Designing an antibody Fv against a DUF4300 family protein

The starting design is an antibody Fv, with chains VH and VL, modelled against a DUF4300 family protein from Agathobacter, or possibly one domain of it. All structures here are computed, and every effect comes from comparing predicted interfaces, with nothing measured. Numbering is sequential along each chain.

Target: IRRKRALRMINILKKTFSDNWKKYGFQIDSNCISLISIAIYDPDSDAMFVGHTGVLIKYSDYYLFVEKIAFEQPYQATKVNNMDELLSILSLRPEYFGEEKEAGPFVYNNGDYVGTLELQG

Starting design: VH: EVQLVESGGGLVRPGRSLRLSCTVSGFTLSRYGMSWVRQAPGKGLEWISFIRREYYGYTKEYAASVKGRFTISRDDSKNIAYLQMNSLKTEDTAVYYCTRVYRIDFDISVRYRMNVWGQGTTVTVSS VL: DIQMTQSPSSLSASVGDRVTITCRTSQDVGNRLAWYQQKPGKAPKLLIFDASILKTGVPSRFSGSGSGTVFTLTISSLQPEDFAAYYCQQSYKVPWTFGQGTRLEIK

Co-folded model of the target and the binder:
Amino acid sequence: IRRKRALRMINILKKTFSDNWKKYGFQIDSNCISLISIAIYDPDSDAMFVGHTGVLIKYSDYYLFVEKIAFEQPYQATKVNNMDELLSILSLRPEYFGEEKEAGPFVYNNGDYVGTLELQG
Amino acid sequence: EVQLVESGGGLVRPGRSLRLSCTVSGFTLSRYGMSWVRQAPGKGLEWISFIRREYYGYTKEYAASVKGRFTISRDDSKNIAYLQMNSLKTEDTAVYYCTRVYRIDFDISVRYRMNVWGQGTTVTVSS
Amino acid sequence: DIQMTQSPSSLSASVGDRVTITCRTSQDVGNRLAWYQQKPGKAPKLLIFDASILKTGVPSRFSGSGSGTVFTLTISSLQPEDFAAYYCQQSYKVPWTFGQGTRLEIK
């Protein structure tokens, strides 16, 4: 049940994102929904890749961040008041960090760099 | 210098038990999954067990050939993984490798790879 | 369980030859397919992961391709150090399974 729900949610999010992008094109309303991407260093290929994404939904005075943390976990939505709160939550996830001397991980909001994560423990 | 060093192999009689250890260095064990793969003399590779890191609840997987007899475990504070082998059979005769498992999540999909291998320890089960 | 069949099971070739090894899976594994090299008396070494991505330090003469149920490992110009056993492995579904291996020999 969890797996089937998770797959449906991702497909709904991808379709919703695609539909909104198509509907507005490169118009003004890109501030309502955006894609958060975490670029992670893969030491086995010596390359950066996008290791995690989530949908950021902007409301009048907060954001809702919709994501699936791991394959075995359900979708979740997290309320954050600003981008710094989002970065703080993401920094608690050790799987985004490679060996301690490596660059990144980097966080992007659509194509815009918003920060580098530092492992919080 | 990432290293995995297996120990605890040897000659044992059928029905007995043996515990293998995998001591890691050059990386922090708690950031990775660990797996055991064995190779019988002159044969191919057989995956036998995998344990996820604490973040994923230390969940464990076993091949049918060892389920109920072998137990994988880990002590992250000591950087050691273990394989407890009970009720050993002659078919368990093999070189046993521990491996480091790297995991990447891409939304609804998961990628695993065994990116570092130890040199192996030999277990011989015979009368 | 997902069965993995490599072909050929053994192969003789000369330095400089182009070699292709095929791995067929009994179920669709997407791109969750890895290739390992094992020299006599040594541990296996990861060559390729996610079907086509070369592990750092692996020579560019090695390449992987395929998706779903049919995968290939190609060595474009054999070198003396490439004579070894090669294994494919799927990580799509537990239990993870290996092909039976392909032994690549001189001549």
């Amino acid at each position: 049940i969890r797996r089937k729900r998770a797959l449906r949610m991702i497909n709904i999010l991808k379709k919703t994102f695609s539909d909104n992008w198509k509907k507005y094109g490169f118009q003004i309303d890109s501030n309502c929904i955006s894609l958060i991407s975490i670029a992670i260093y893969d030491p086995d290929s010596d390359a950066m890749f996008v290791g995690h994404t989530g949908v950021l939904i902007k409301y009048s005075d907060y954001y809702l961040f919709v994501e699936k943390i791991a394959f075995e976990q359900p979708y979740q939505a997290t309320k954050v008041n600003n981008m710094d709160e989002l970065l703080s939550i993401l920094s608690l996830r050790p799987e985004y960090f490679g060996e301690e001397k490596e660059a990144g991980p980097f966080v992007y909001n659509n194509g815009d760099y918003v920060g580098t994560l530092e492992l919080q423990g | 210098e990432v290293q995995l060093v297996e120990s605890g192999g040897g000659l044992v009689r059928p029905g007995r038990s043996l515990r293998l250890s995998c001591t890691v260095s050059g990386f922090t064990l708690s950031r990775y999954g660990m797996s055991w793969v064995r190779q019988a003399p002159g044969k191919g590779l057989e995956w036998i067990s995998f344990i996820r890191r604490e973040y994923y609840g230390y969940t464990k997987e076993y091949a049918a050939s060892v389920k109920g007899r072998f137990t994988i475990s880990r002590d992250d504070s000591k950087n050691i993984a273990y394989l407890q082998m009970n009720s050993l059979k002659t078919e368990d005769t093999a070189v046993y490798y521990c491996t480091r498992v790297y995991r990447i999540d891409f939304d609804i999909s998961v990628r695993y790879r065994m990116n570092v291998w130890g040199q192996g320890t030999t277990v011989t089960v015979s009368s | 369980d997902i069965q993995m069949t490599q072909s050929p099971s053994s192969l003789s070739a000369s330095v400089g030859d182009r070699v292709t090894i095929t791995c067929r899976t009994s179920q669709d594994v997407g791109n969750r397919l890895a290739w390992y090299q094992q020299k006599p008396g040594k541990a296996p070494k990861l060559l390729i992961f996610d079907a086509s991505i070369l592990k750092t330090g692996v020579p560019s003469r090695f390449s992987g391709s395929g998706s779903g149920t049919v995968f290939t490992l190609t060595i474009s110009s054999l070198q003396p150090e490439d004579f070894a056993a090669y294994y494919c492995q799927q990580s799509y579904k537990v239990p993870w399974t290996f092909g039976q291996g392909t032994r690549l020999e001189i001549k």

The long CDR-H3 loop lies across the target's F49, K68, A70 and F71, while CDR-H1 and CDR-H2 reach the stretch from P94 to G98. The target's acidic D42–D44 loop meets VH R113 and N115 along with VL F49, K55 and T56.

Is predicted binding preserved when VH D105P, VH D107Q and VL K55R are made together? Preserved and improved. VH D105 rested against the target's A70, whereas proline packs on I40, F49, E95 and Y96. VH D107 hardly reached the target, but glutamine lies against H52 and hydrogen-bonds with G51, T53, K68 and F71, mostly through their backbones. VL R55 keeps the lysine's salt bridge to D44. Shedding acidic groups near an acidic surface may help, though this trial cannot divide the credit. All three mutations are kept.

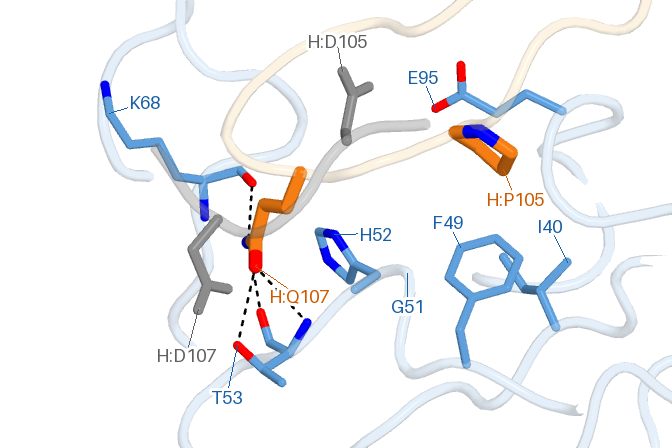
VH D105P and D107Q near the target's I40, F49, G51, T53 and E95, with old side chains in gray, new ones in orange and target residues in blue. The close-ups each come from a single predicted structure, whose polar contacts are dashed; the text follows the consensus of the predictions, so the two can differ.

True or false: adding VH Y102E, VL F49Q and VL L54F would cost predicted binding. True, and heavily. VH Y102 touched the target's P43 and hydrogen-bonded to the Y41 backbone, VL F49 lay against D44 and S45, and VL L54 only grazed them. The variant has no reliable pose, so its contacts are unknown. An added negative charge and the loss of aromatic rings beside the acidic loop are both plausible causes. The mutations are dropped.

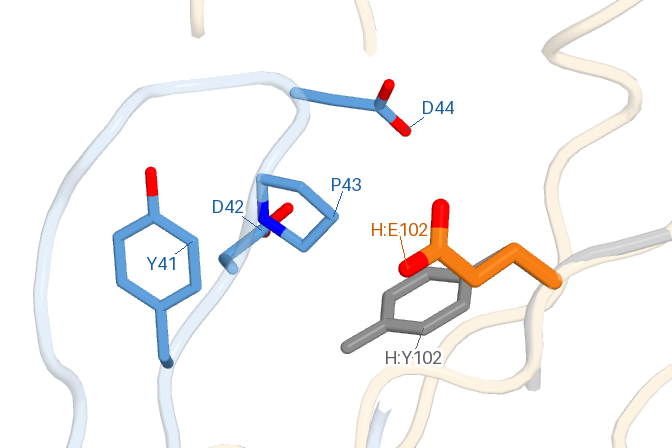
VH Y102E beside the target's Y41 to D44, with the variant laid onto the earlier design's pose.

If the best design so far acquires VL F49H alone, which way does predicted binding move? Sharply downward, and again the model cannot place the binder with confidence. Histidine keeps a ring but is smaller and more polar, so it probably cannot replace the broad nonpolar face that this framework phenylalanine presents to the target's D44 and S45. Phenylalanine stays.

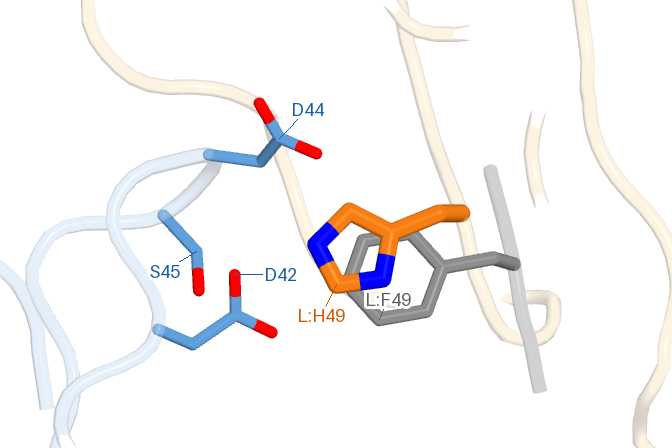
VL F49H beside the target's D42, D44 and S45.

Does predicted binding hold up with VH Y102L? It holds and improves. Leucine gives up the hydrogen bond to the target's Y41 but still packs on P43, suggesting that nonpolar contact matters more here. Along the loop, VH I108 gains packing on K68, A70 and F71, while VH Q107 loses some contacts, so part of the benefit may come from CDR-H3 resettling. Leucine is carried forward.

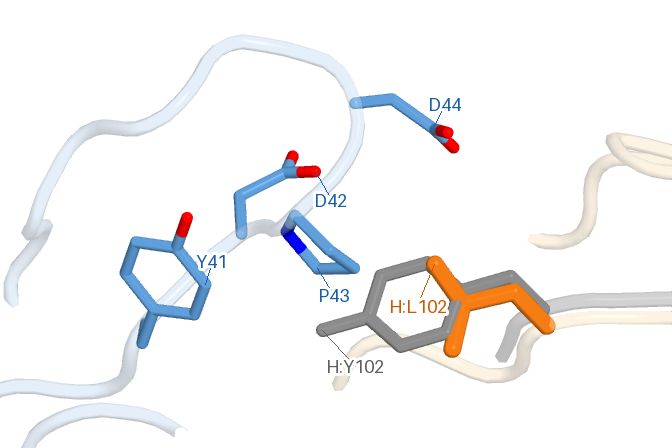
VH Y102L beside the target's Y41, D42, P43 and D44.

True or false: VH S109Y would weaken binding in the model. False; it gains. Serine had no lasting contact with the target, while tyrosine reaches F71. Covering one aromatic ring with another buries nonpolar surface, which likely explains the gain. Tyrosine joins the design.

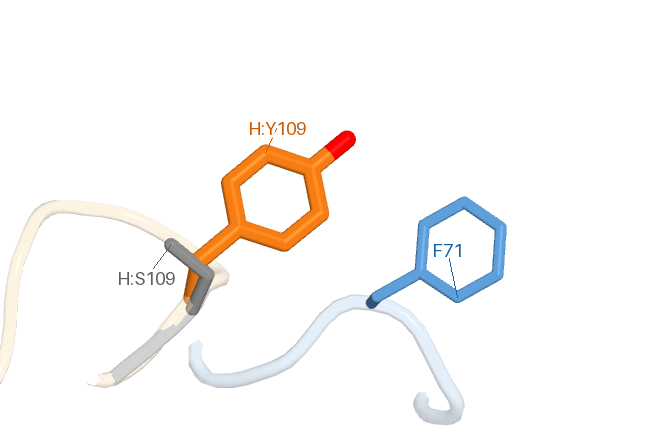
VH S109Y beside the target's F71.

Suppose the design takes on VH Y32N, Y56K and P105Y: where does predicted binding go? Probably nowhere. N32 keeps the hydrogen bond to the target's E99 but loses the ring's packing. K56 forms a salt bridge with E95, which the tyrosine only brushed. Y105 still covers E95 and Y96, trades I40 for G51 and H52, and hydrogen-bonds to H52 and the I69 backbone. Gains and losses may cancel, and the set is not adopted.

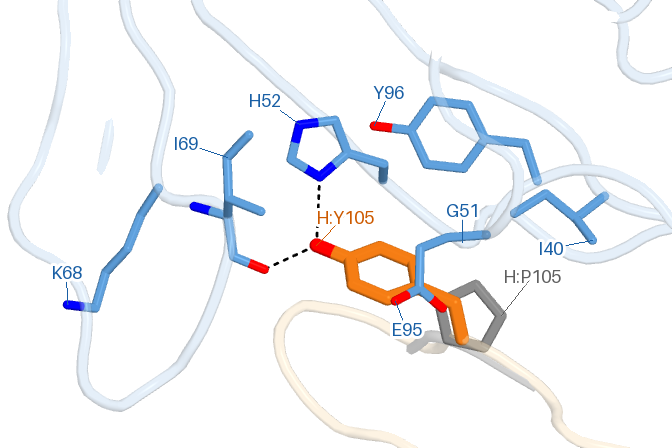
VH P105Y among the target's I40, G51, H52, I69, E95 and Y96.

Is predicted binding preserved with VH P105G? No, it is reduced. Proline fitted against the target's I40, E95 and Y96, whereas glycine makes only glancing contact. CDR-H1 also shifts its contacts from G98 and E99 to E100. Glycine probably leaves the site underfilled and the loop more flexible, so proline remains.

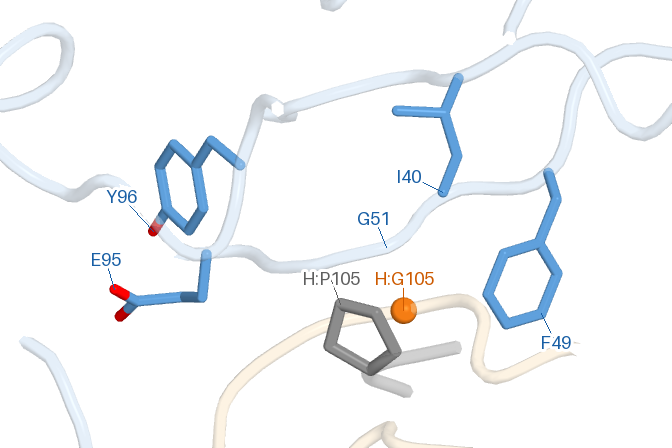
VH P105G near the target's I40, F49, G51, E95 and Y96.

True or false: VL R32Q would cost some predicted binding. False; binding is about the same. Neither side chain makes steady contact with the target, so the charge here seems to matter little. VH F106 loses its packing on the target's F49 without a clear penalty. The mutation is left out.

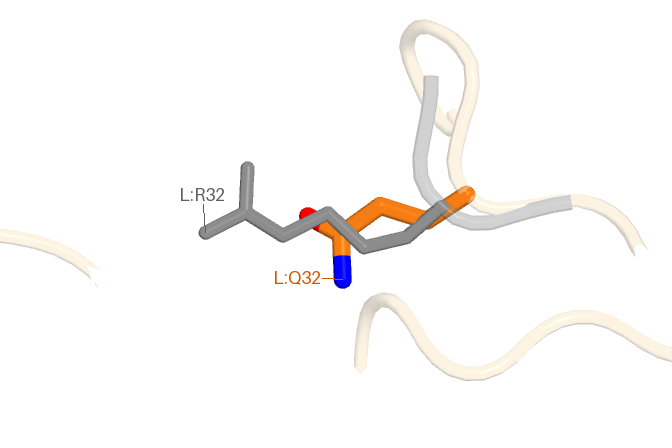
VL R32Q, with no target residue close enough to be drawn.

Which way would VL F49N move computed binding? Far downward. Phenylalanine by now lies against the target's D42, D44 and S45, while asparagine only skims the two aspartates. VL T56 shifts its packing from D44 to D46, and VH Q107 loses hydrogen bonds to V50 and T53. As with histidine, a smaller, polar side chain seems unable to support this loop. The mutation is discarded.

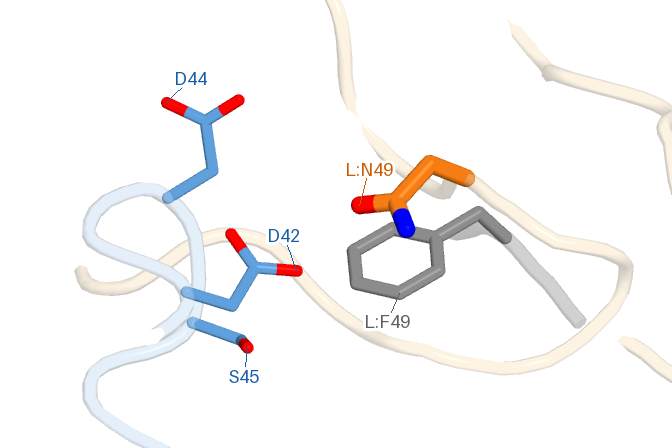
VL F49N beside the target's D42, D44 and S45.

Does predicted binding survive VH Y55N, VH N115W and VL T56S? No, it falls steeply, leaving no trustworthy pose. VH Y55 packed on the target's P94, while VH N115 and VL T56 both touched and hydrogen-bonded to D44. Bulky tryptophan could crowd that aspartate, and the smaller replacements could lose packing, but the effects cannot be separated. None is kept.

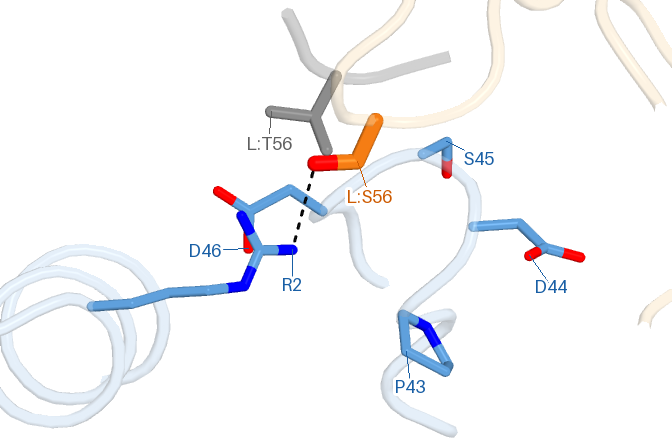
VL T56S near the target's P43, D44, S45 and D46.

True or false: VH L102I would lower predicted binding. False; it is essentially retained. Isoleucine packs on the target's P43 just as leucine does, so this spot appears to accept either branched nonpolar shape. With nothing gained, leucine stays.

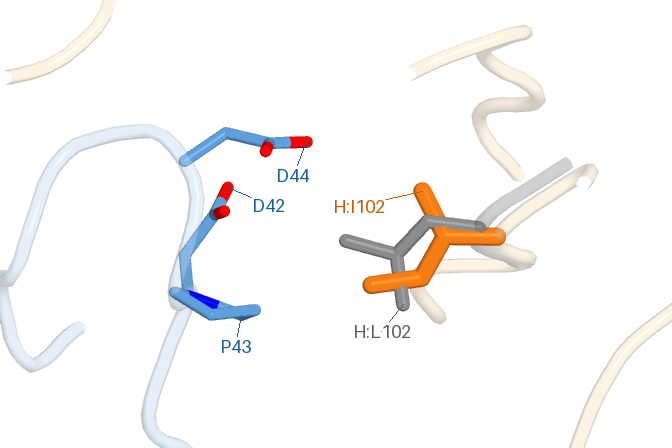
VH L102I beside the target's D42, P43 and D44.

If VH R53K, Y56N and R113Y are introduced, where does modelled binding head? Steeply downward. Positions 53 and 56 make only marginal contact before and after. R113, however, formed salt bridges with the target's D42 and D44, and tyrosine finds no steady partner. The pose shifts, and VH L102 leaves P43. Losing the positive charge is the likeliest cause, though it is not tested alone. The design is unchanged.

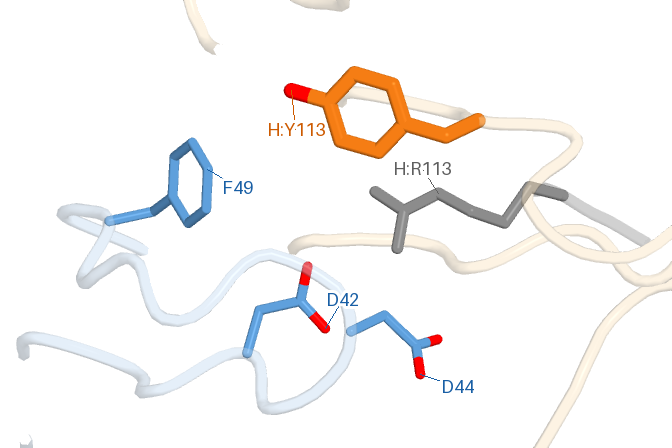
VH R113Y near the target's D42, D44 and F49.

Is predicted binding preserved with VH P105D, which restores the starting residue? No, it is greatly reduced. Proline's packing on the target's I40, E95 and Y96 gives way to a negative charge close to E95, which probably repels it. VH I108 also loses its backbone hydrogen bond to F71, and VH Y109 comes off that ring. This suggests that D105P contributed to the first trial's gain. Proline is retained.

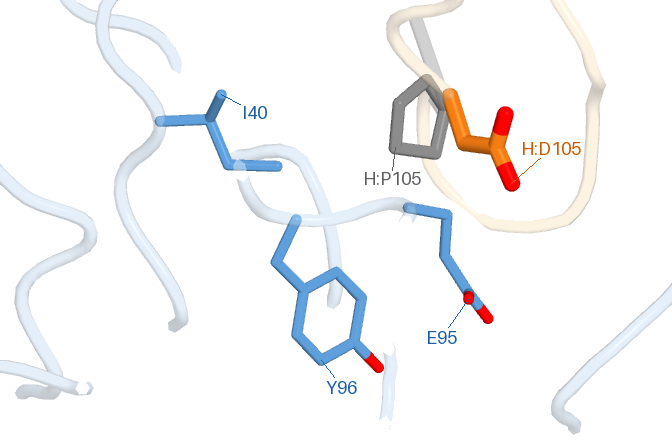
VH P105D near the target's I40, E95 and Y96.

True or false: VH Y55F, L102G and I108M together would cost predicted binding. True, by a wide margin. F55 packs on the target's P94 as tyrosine did, but G102 loses P43. M108 touches F71 yet gives up isoleucine's backbone hydrogen bond to it and the packing on K68 and A70. The two CDR-H3 mutations look the more likely causes, although neither is isolated. All three are set aside.

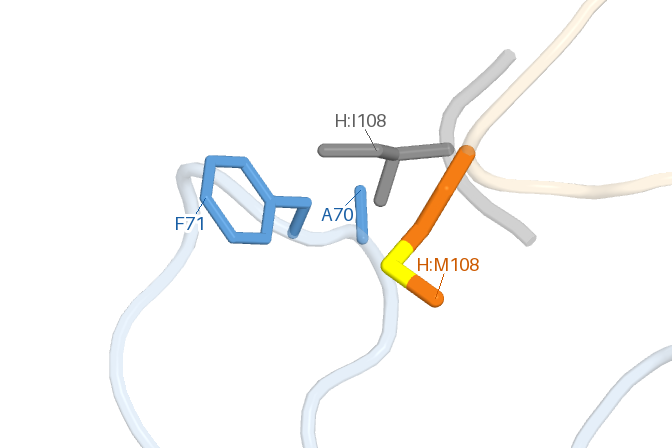
VH I108M beside the target's A70 and F71, with the old binder laid onto the new pose.

Given VH I104L, which direction is binding expected to move? Upward. Isoleucine packed on the target's F49, and leucine keeps that contact while also reaching D42. VH R31 gains contact with E99 as well. Leucine branches farther from the backbone, which may fit this surface better. It is kept.

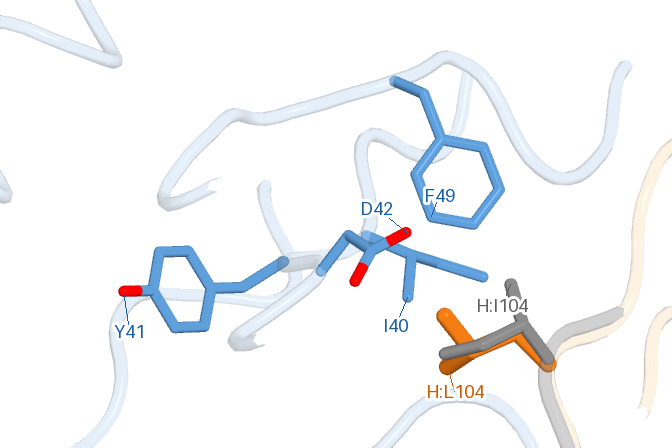
VH I104L among the target's I40, Y41, D42 and F49.

Is predicted binding preserved with VH Y109W? Yes, essentially unchanged. Tryptophan packs on the target's F71 as tyrosine does, and its larger ring system appears to add nothing useful. Tyrosine stays.

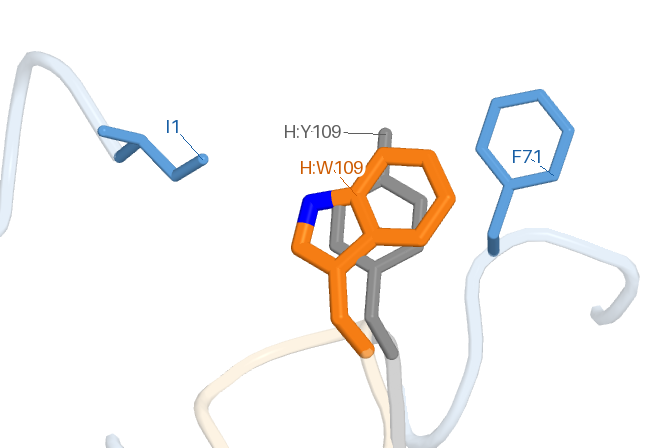
VH Y109W near the target's I1 and F71.

The best design overall carries VH Y102L, I104L, D105P, D107Q and S109Y, plus VL K55R. It is predicted to bind far better than the starting design, and its interface is modelled with confidence.

Final design: VH: EVQLVESGGGLVRPGRSLRLSCTVSGFTLSRYGMSWVRQAPGKGLEWISFIRREYYGYTKEYAASVKGRFTISRDDSKNIAYLQMNSLKTEDTAVYYCTRVLRLPFQIYVRYRMNVWGQGTTVTVSS VL: DIQMTQSPSSLSASVGDRVTITCRTSQDVGNRLAWYQQKPGKAPKLLIFDASILRTGVPSRFSGSGSGTVFTLTISSLQPEDFAAYYCQQSYKVPWTFGQGTRLEIK

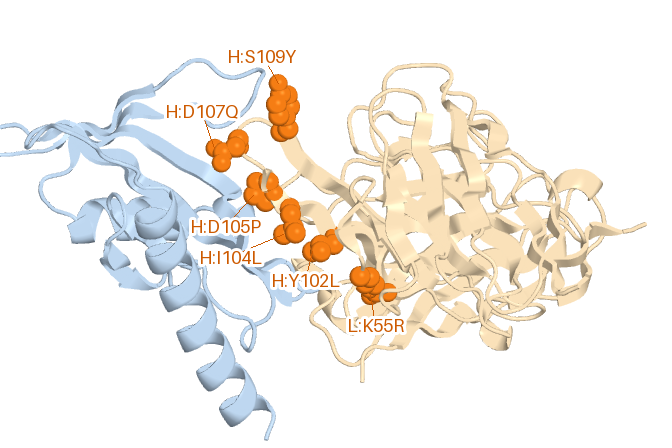
The final complex, with the target in pale blue, the binder in pale orange and side chains that differ from the start as orange spheres.

Against this target, the predictions favor a largely nonpolar CDR-H3. That means leucine or isoleucine at VH 102 against the target's P43, leucine at VH 104 against D42 and F49, proline at VH 105 against I40, E95 and Y96, and tyrosine or tryptophan at VH 109 against F71. VH Q107 and I108 add backbone hydrogen bonds and packing, though neither is tested alone.

At the target's D42–D44 loop, the predictions favor keeping phenylalanine at VL 49. The positive charges of VH R113 and VL R55 and the hydrogen bonds of VH N115 and VL T56 also look worth preserving, on evidence from combined mutations only. The clearest things to avoid are a smaller, polar side chain at VL 49 and either glycine or a negative charge at VH 105.